A protein surface that mixes exposed hydrocarbon with charged groups sets a binder two chemical tasks: covering the nonpolar parts while leaving the polar ones paired or in water. The site studied here, on a 2'-5' RNA ligase superfamily protein from Microcella, was such a mixture, spread over a helix, strands and loops. Its partner was an 86-residue minibinder. Every structure and every effect on binding described here was predicted by computation, not measured.

Target sequence: MLRFAVVSFLEPVALDSEYAAGALPLHVTLLSSASTDADLGQVAEAVEQAVAAFPGFAARGGDDEEHDDGTEVTLLDEAGEIVDAHRALIGELRDLGVRVDDPGRVGRGFRPAVSITAEERIERGERVELRAVAILDCAPEGDGSRRRVIDQMPLL

Starting binder sequence: MVEIKEIKDFEEFMSFLREVFPEILKELRKANNGKGTLMLYPEESEDGKPYLRVEIYNEKNDEVYKNKVKELFEKYGVDVKVELVN

In silico complex, binder last:
Amino acid sequence: MLRFAVVSFLEPVALDSEYAAGALPLHVTLLSSASTDADLGQVAEAVEQAVAAFPGFAARGGDDEEHDDGTEVTLLDEAGEIVDAHRALIGELRDLGVRVDDPGRVGRGFRPAVSITAEERIERGERVELRAVAILDCAPEGDGSRRRVIDQMPLL
Amino acid sequence: MVEIKEIKDFEEFMSFLREVFPEILKELRKANNGKGTLMLYPEESEDGKPYLRVEIYNEKNDEVYKNKVKELFEKYGVDVKVELVN
């Protein structure tokens, strides 16, 4: 069973790089942690199909929001392209039996946002441009405290 | 044999690029042996000609991969400049 997420990092990251779950570089989540019996090749093909037509994403920093687990994010204003990418991604993953850990964050509940770290954050009103999509393994070697970049795709 | 398309209009270049990009992306994924992040920047040269600038970010200066990426885009007629970035 693959446990994965789909994100866009604000700055380039290396394939196969690893992070503690709470120490990811700044990113926008396109699909939060989910699971499937499909393999990485099938998931990656679905992600490829979903993003191939998108010319990159632009948005602007809005209000901060605290999630139930105590983490904070900066919501994104003017993020219609990111919402569209999320919908395309859900559509392509539908036939792969994907189960999202938090169903309230999918579809109508999806709210584009940038992570906040101890060292950096975007500011209200700051323009962000996203030019790549990554697939994260959310449990490398069965370890749910780690995240590994297992695939990446450029946006046009 | 596909040659570089001589396209002077930026919007026409973007339309062409969008047409061929899905196949290019598919082949990029086959060519990527864990080597790095690509960033794509459609741009205009100083003389106004559209081209695609491609940045490859990884910890290695991989001239073999750089050349493979360049050849792939050129195979589909895309005017491209590929740069290794650390």

In the starting model, the binder's first helix lay along target residues E48, P55, P154 and L156, while its first strand met P12, R131 and Q152. Each candidate carried changes to the binder and was compared with the baseline, the best design up to that point.

The first candidate changed L to D at position 17 and Y to R at position 41, and ranked far lower. No reliable complex was predicted. L17 had rested against target L156, and Y41 against target R131. A carboxylate beside a leucine and one arginine beside another were both plausible liabilities.

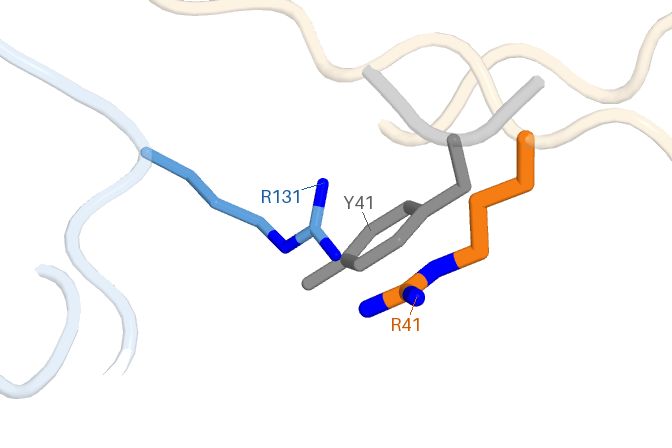
Y to R at position 41 beside target R131, overlaid on the earlier pose, with the old side chain gray, the new one orange and target residues blue. These views use one predicted model apiece and draw its polar contacts as dashes; the text follows the consensus of the predictions, so the two can differ.

Changing T to E at position 37, L to F at 38 and L to W at 40 was computed to be strongly unfavorable, leaving the binding mode uncertain. In this strand, T37 had hydrogen-bonded to target Q152 and the backbone of V13, and both leucines had touched target P154. Larger side chains may have prevented that close approach.

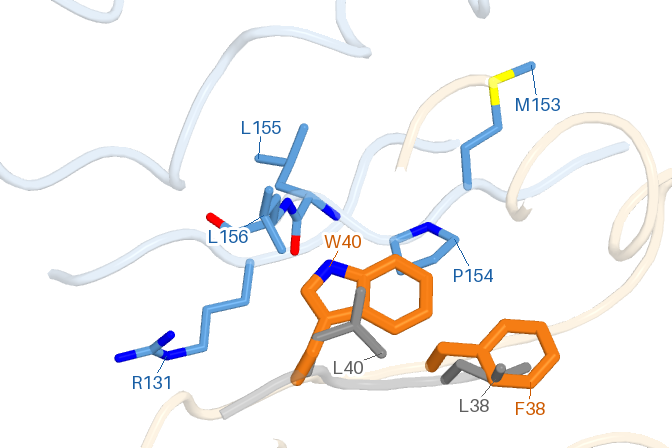
L to W at position 40 and L to F at 38, overlaid on the earlier pose near target R131, P154 and L156.

A candidate with R to H at position 18, L to Y at 40 and Y to G at 57 ranked far lower, without a dependable placement. R18 had lain against target P55 and L156, and Y57 against P12. Glycine removed a covering ring, and an aromatic at 40 again possibly caused crowding, but the effects could not be separated.

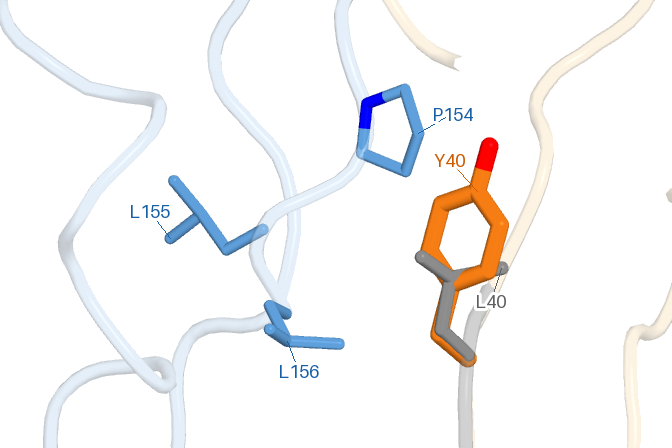
L to Y at position 40, overlaid on the earlier pose near target P154, L155 and L156.

With M to W at position 39, Y to H at 57 and N to D at 58, the design ranked higher and became the baseline. Methionine had touched target P12, R131 and A132; tryptophan kept these and reached L10 and E11. H57 stayed against P12, and D58 made no lasting contact. The broad indole was a likely contributor, though it was not tested alone.

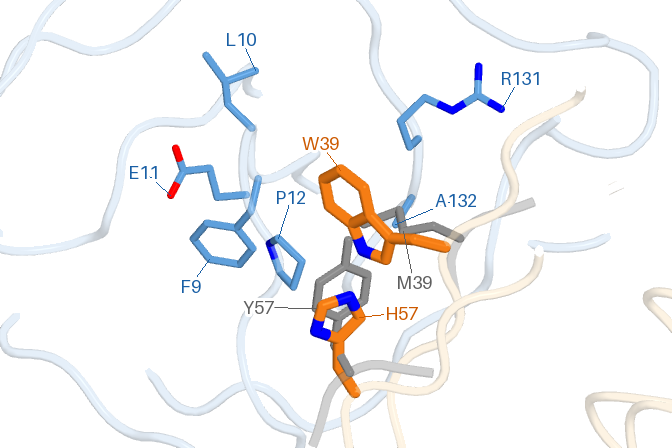
M to W at position 39 and Y to H at 57, with target L10, E11, P12, R131 and A132.

The changes F to N at position 21 and R to K at 29 were computed to be unfavorable. Asparagine retained target L156 but lost P154. Lysine preserved the salt bridges to target E48 and D151, yet gave up arginine's contact with M153 and its hydrogen bond to the Q152 backbone. Keeping the charge had evidently not sufficed to protect the pair of changes.

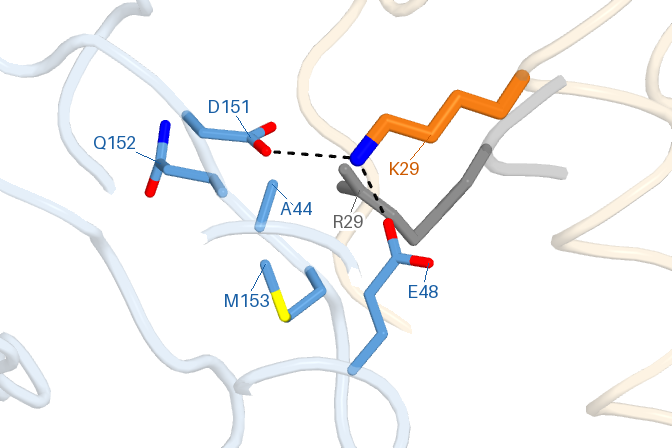
R to K at position 29, near target E48, D151, Q152 and M153.

Changing L to R at position 25, K to Y at 35 and L to V at 40 left the rank about level, and the baseline stayed. R25 formed a salt bridge with target E48, and Y35 hydrogen-bonded to it, while binder R29 lost its own bridge there. V40 kept the backbone hydrogen bond to target R131. The new interactions may merely have replaced old ones.

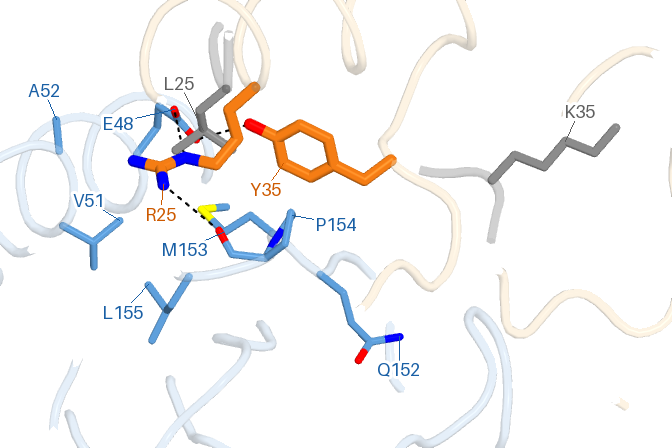
L to R at position 25 and K to Y at 35, near target E48, Q152, M153 and P154.

On its own, L to F at position 17 ranked lower. The ring still met target L156, but binder F21 lost that contact, and T37 lost its hydrogen bond to the target V13 backbone. The added bulk seemed to disturb its neighbors.

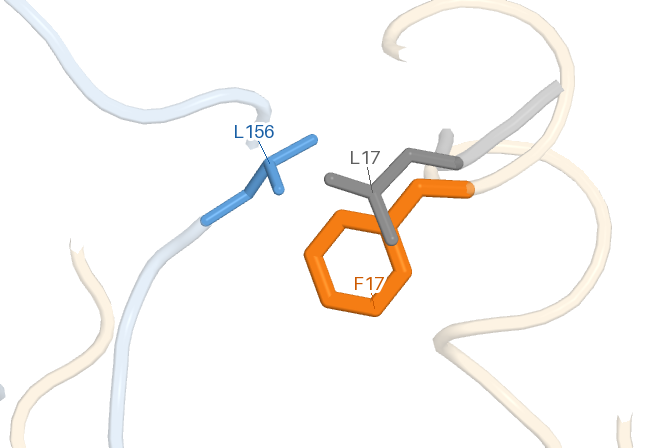
L to F at position 17, beside target L156.

K to E at position 35, together with L to E at 40, was computed to be highly unfavorable. The binder adopted a different pose, in which E40 only grazed target P103 and E35 had no steady partner. L40 had covered target P154 and bonded through its backbone to R131, a sheltered setting that probably suited a carboxylate poorly.

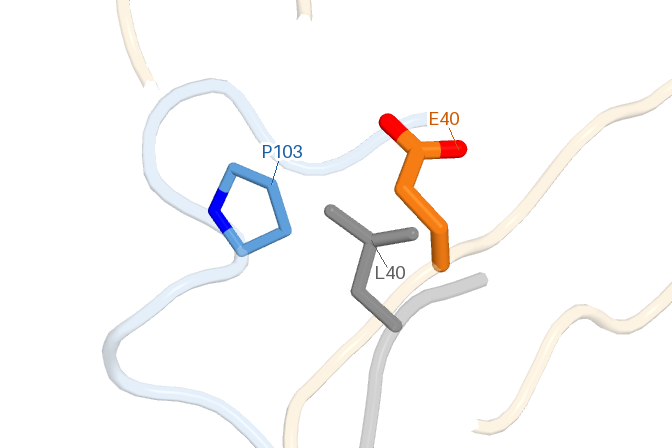
L to E at position 40 near target P103, with the old binder overlaid on the new pose.

The candidate bearing P to L at position 22 and N to K at 61 ranked higher and was carried forward. Proline had only brushed target A52, whereas leucine lay against E48, Q49 and A52, and binder F21 now reached A52 too. K61 stayed clear of the target. Leucine plausibly helped through both its reach and its backbone NH, which can form a helical hydrogen bond that proline cannot.

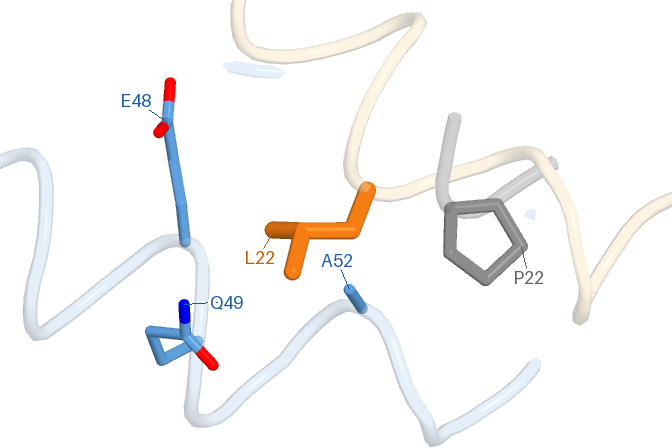
P to L at position 22, with target E48, Q49 and A52.

D to N at position 79 made no appreciable difference to the rank and was not retained. Neither side chain engaged the target from this loop.

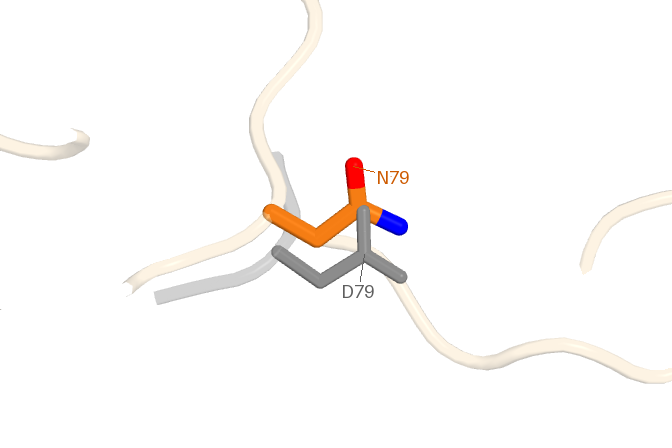
D to N at position 79, with no target residue close enough to be drawn.

A candidate combining L to P at position 22, W to M at 39 and H to N at 57 ranked lower. Proline lost target E48 and Q49, methionine lost L10 and E11, and asparagine scarcely reached P12. The result fitted a need for coverage of both patches without apportioning the loss.

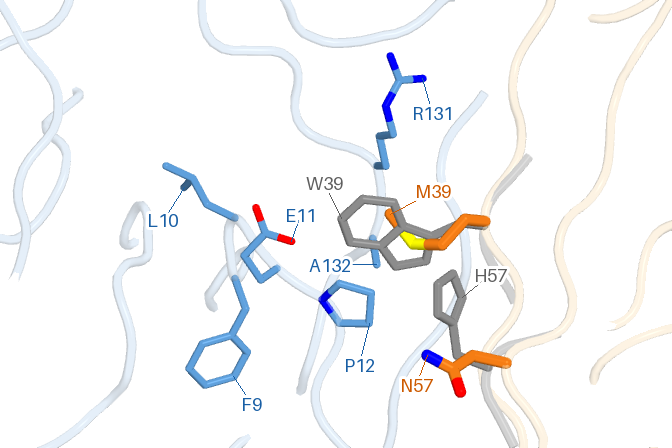
W to M at position 39 and H to N at 57, near target L10, E11, P12 and R131.

L to Q at position 22 and Y to Q at 41 were together computed to be unfavorable. The glutamines hydrogen-bonded to target Q49 and R131, respectively, but nonpolar contact diminished, and binder F21 lost target P154 and L155. Exposed hydrogen bonds compete with water and may have been poor compensation.

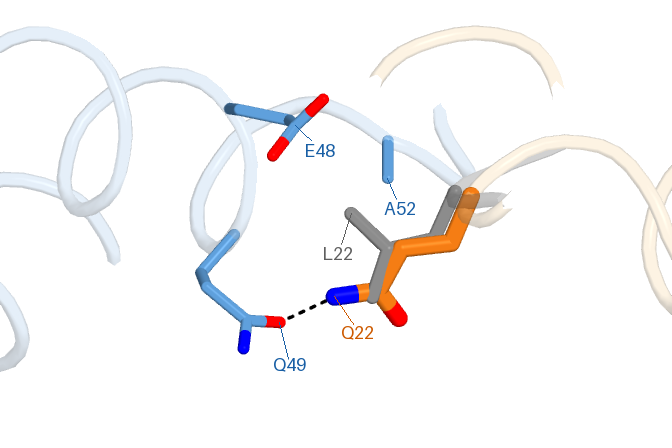
L to Q at position 22, near target E48, Q49 and A52.

The single change L to I at position 25 ranked lower. Isoleucine kept target E48 and P154 but missed A52, and binder L22 lost target Q49. Since the two side chains are isomers, shape was the likely cause: isoleucine branches nearer the backbone and fits helices less readily.

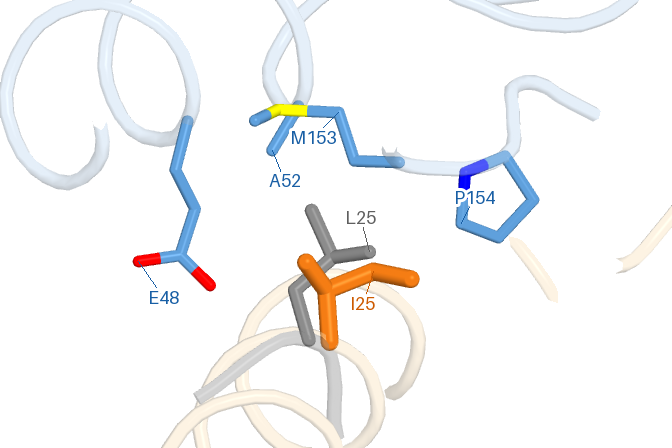
L to I at position 25, near target E48, A52 and P154.

When H was changed to Y at position 57, the rank held roughly steady, so histidine remained. Either ring covered target P12. This suggested that the earlier gain from positions 39, 57 and 58 had owed little to histidine.

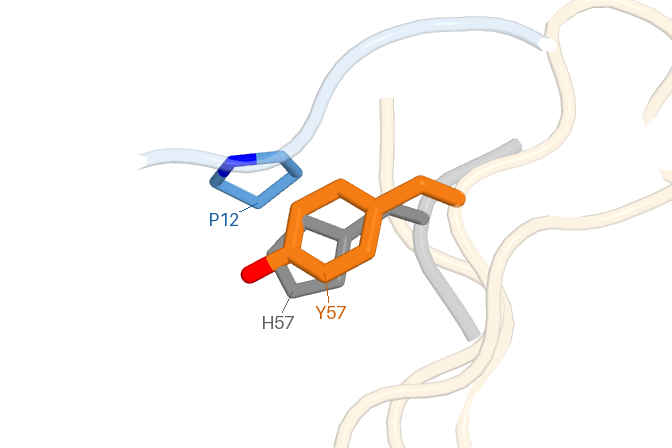
H to Y at position 57, beside target P12.

R to I at position 29 was computed to be strongly unfavorable. Isoleucine touched target E48 but could not reproduce arginine's salt bridge to it. The binder shifted, and its F21 lost target A52 and L155, suggesting that the charge had helped hold the helix in place.

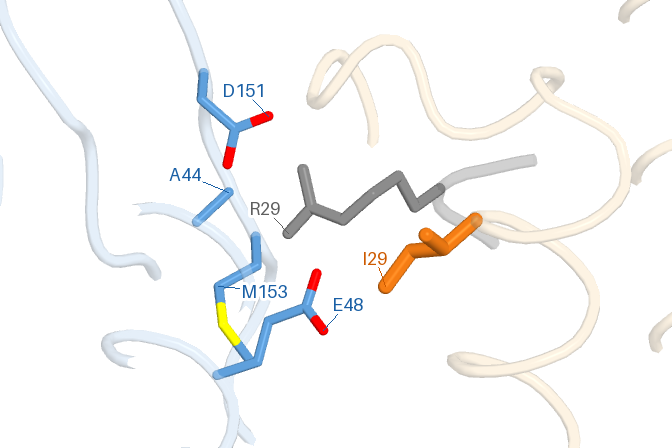
R to I at position 29, near target A44, E48 and D151.

With R to F at position 29, the design ranked far lower. The ring met target E48 and M153, and binder G36 gained a backbone hydrogen bond to target Q152, but the pose moved and F21 again lost the same partners. Aromatic surface appeared no better a substitute for charge.

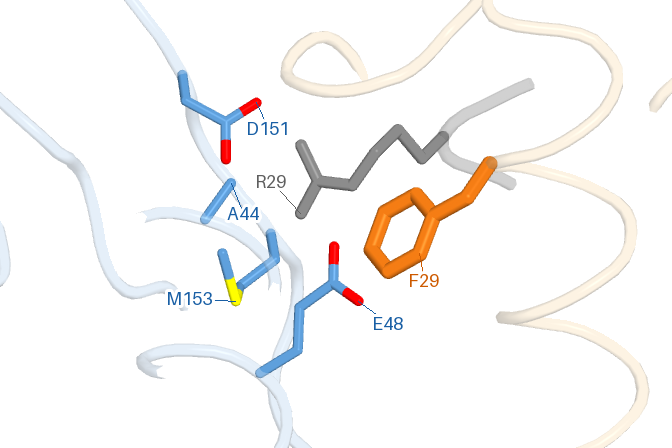
R to F at position 29, near target E48, D151 and M153.

Y to F at position 76 was computed to be favorable and entered the baseline. Neither residue made sustained contact with the target from the binder's second helix, so the contacts did not explain the gain.

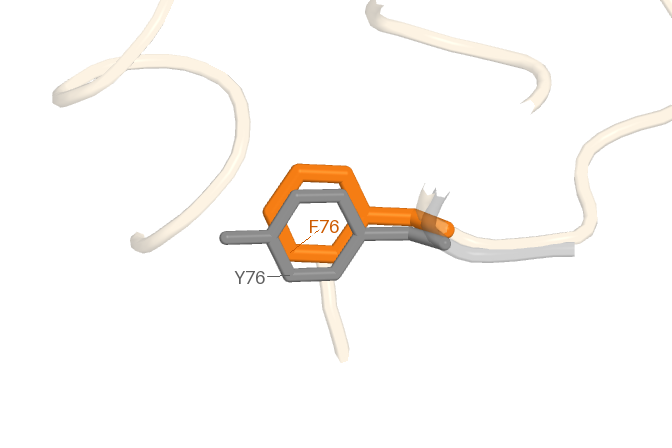
Y to F at position 76, with no target residue near enough to be drawn.

Changing R to V at position 18, L to Y at 22 and G to V at 34 gave much the same rank, and the baseline stood. V18 touched target A53 as well as P55, while V34 had no steady partner. Y22 kept leucine's contacts and added a hydrogen bond to target Q49, with no net benefit evident for the combination.

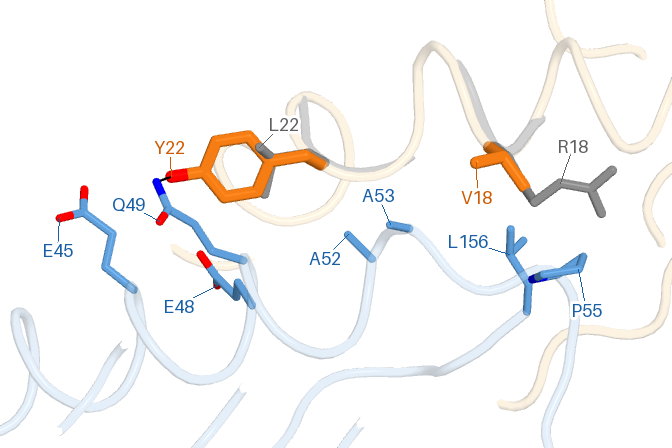
L to Y at position 22 and R to V at 18, near target E48, Q49, A52, A53 and P55.

The best design therefore carried L22, W39, H57, D58, K61 and F76. It ranked far higher than the start, and its interface was predicted with confidence.

Final binder sequence: MVEIKEIKDFEEFMSFLREVFLEILKELRKANNGKGTLWLYPEESEDGKPYLRVEIHDEKKDEVYKNKVKELFEKFGVDVKVELVN

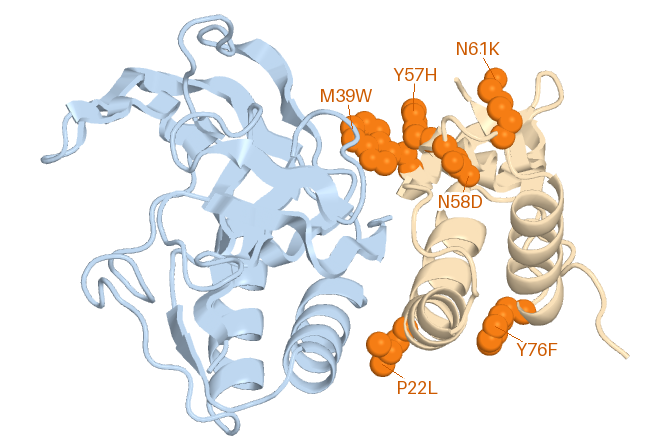
The final complex, with the target pale blue, the binder pale orange and side chains that differ from the start as orange spheres.

The predictions favored a binder helix with closely fitted nonpolar side chains: leucine at 17 against target L156, phenylalanine at 21 across A52 and P154 to L156, and leucines at 22 and 25 around A52. Arginine at 29, paired with target E48 and D151, was the preferred charged anchor. In the strands, the favored designs had hydrogen-bonding threonine at 37, compact aliphatic residues at 38 and 40 by target P154, tryptophan at 39 over L10 to P12, tyrosine at 41 against R131, and histidine or tyrosine at 57 over P12. The clearest changes to avoid were a nonpolar residue at 29, phenylalanine at 17 and isoleucine at 25. Aromatic or acidic residues at 40, and small polar ones at 21, 22 or 41, also accompanied lower ranks, though only in combination with other changes.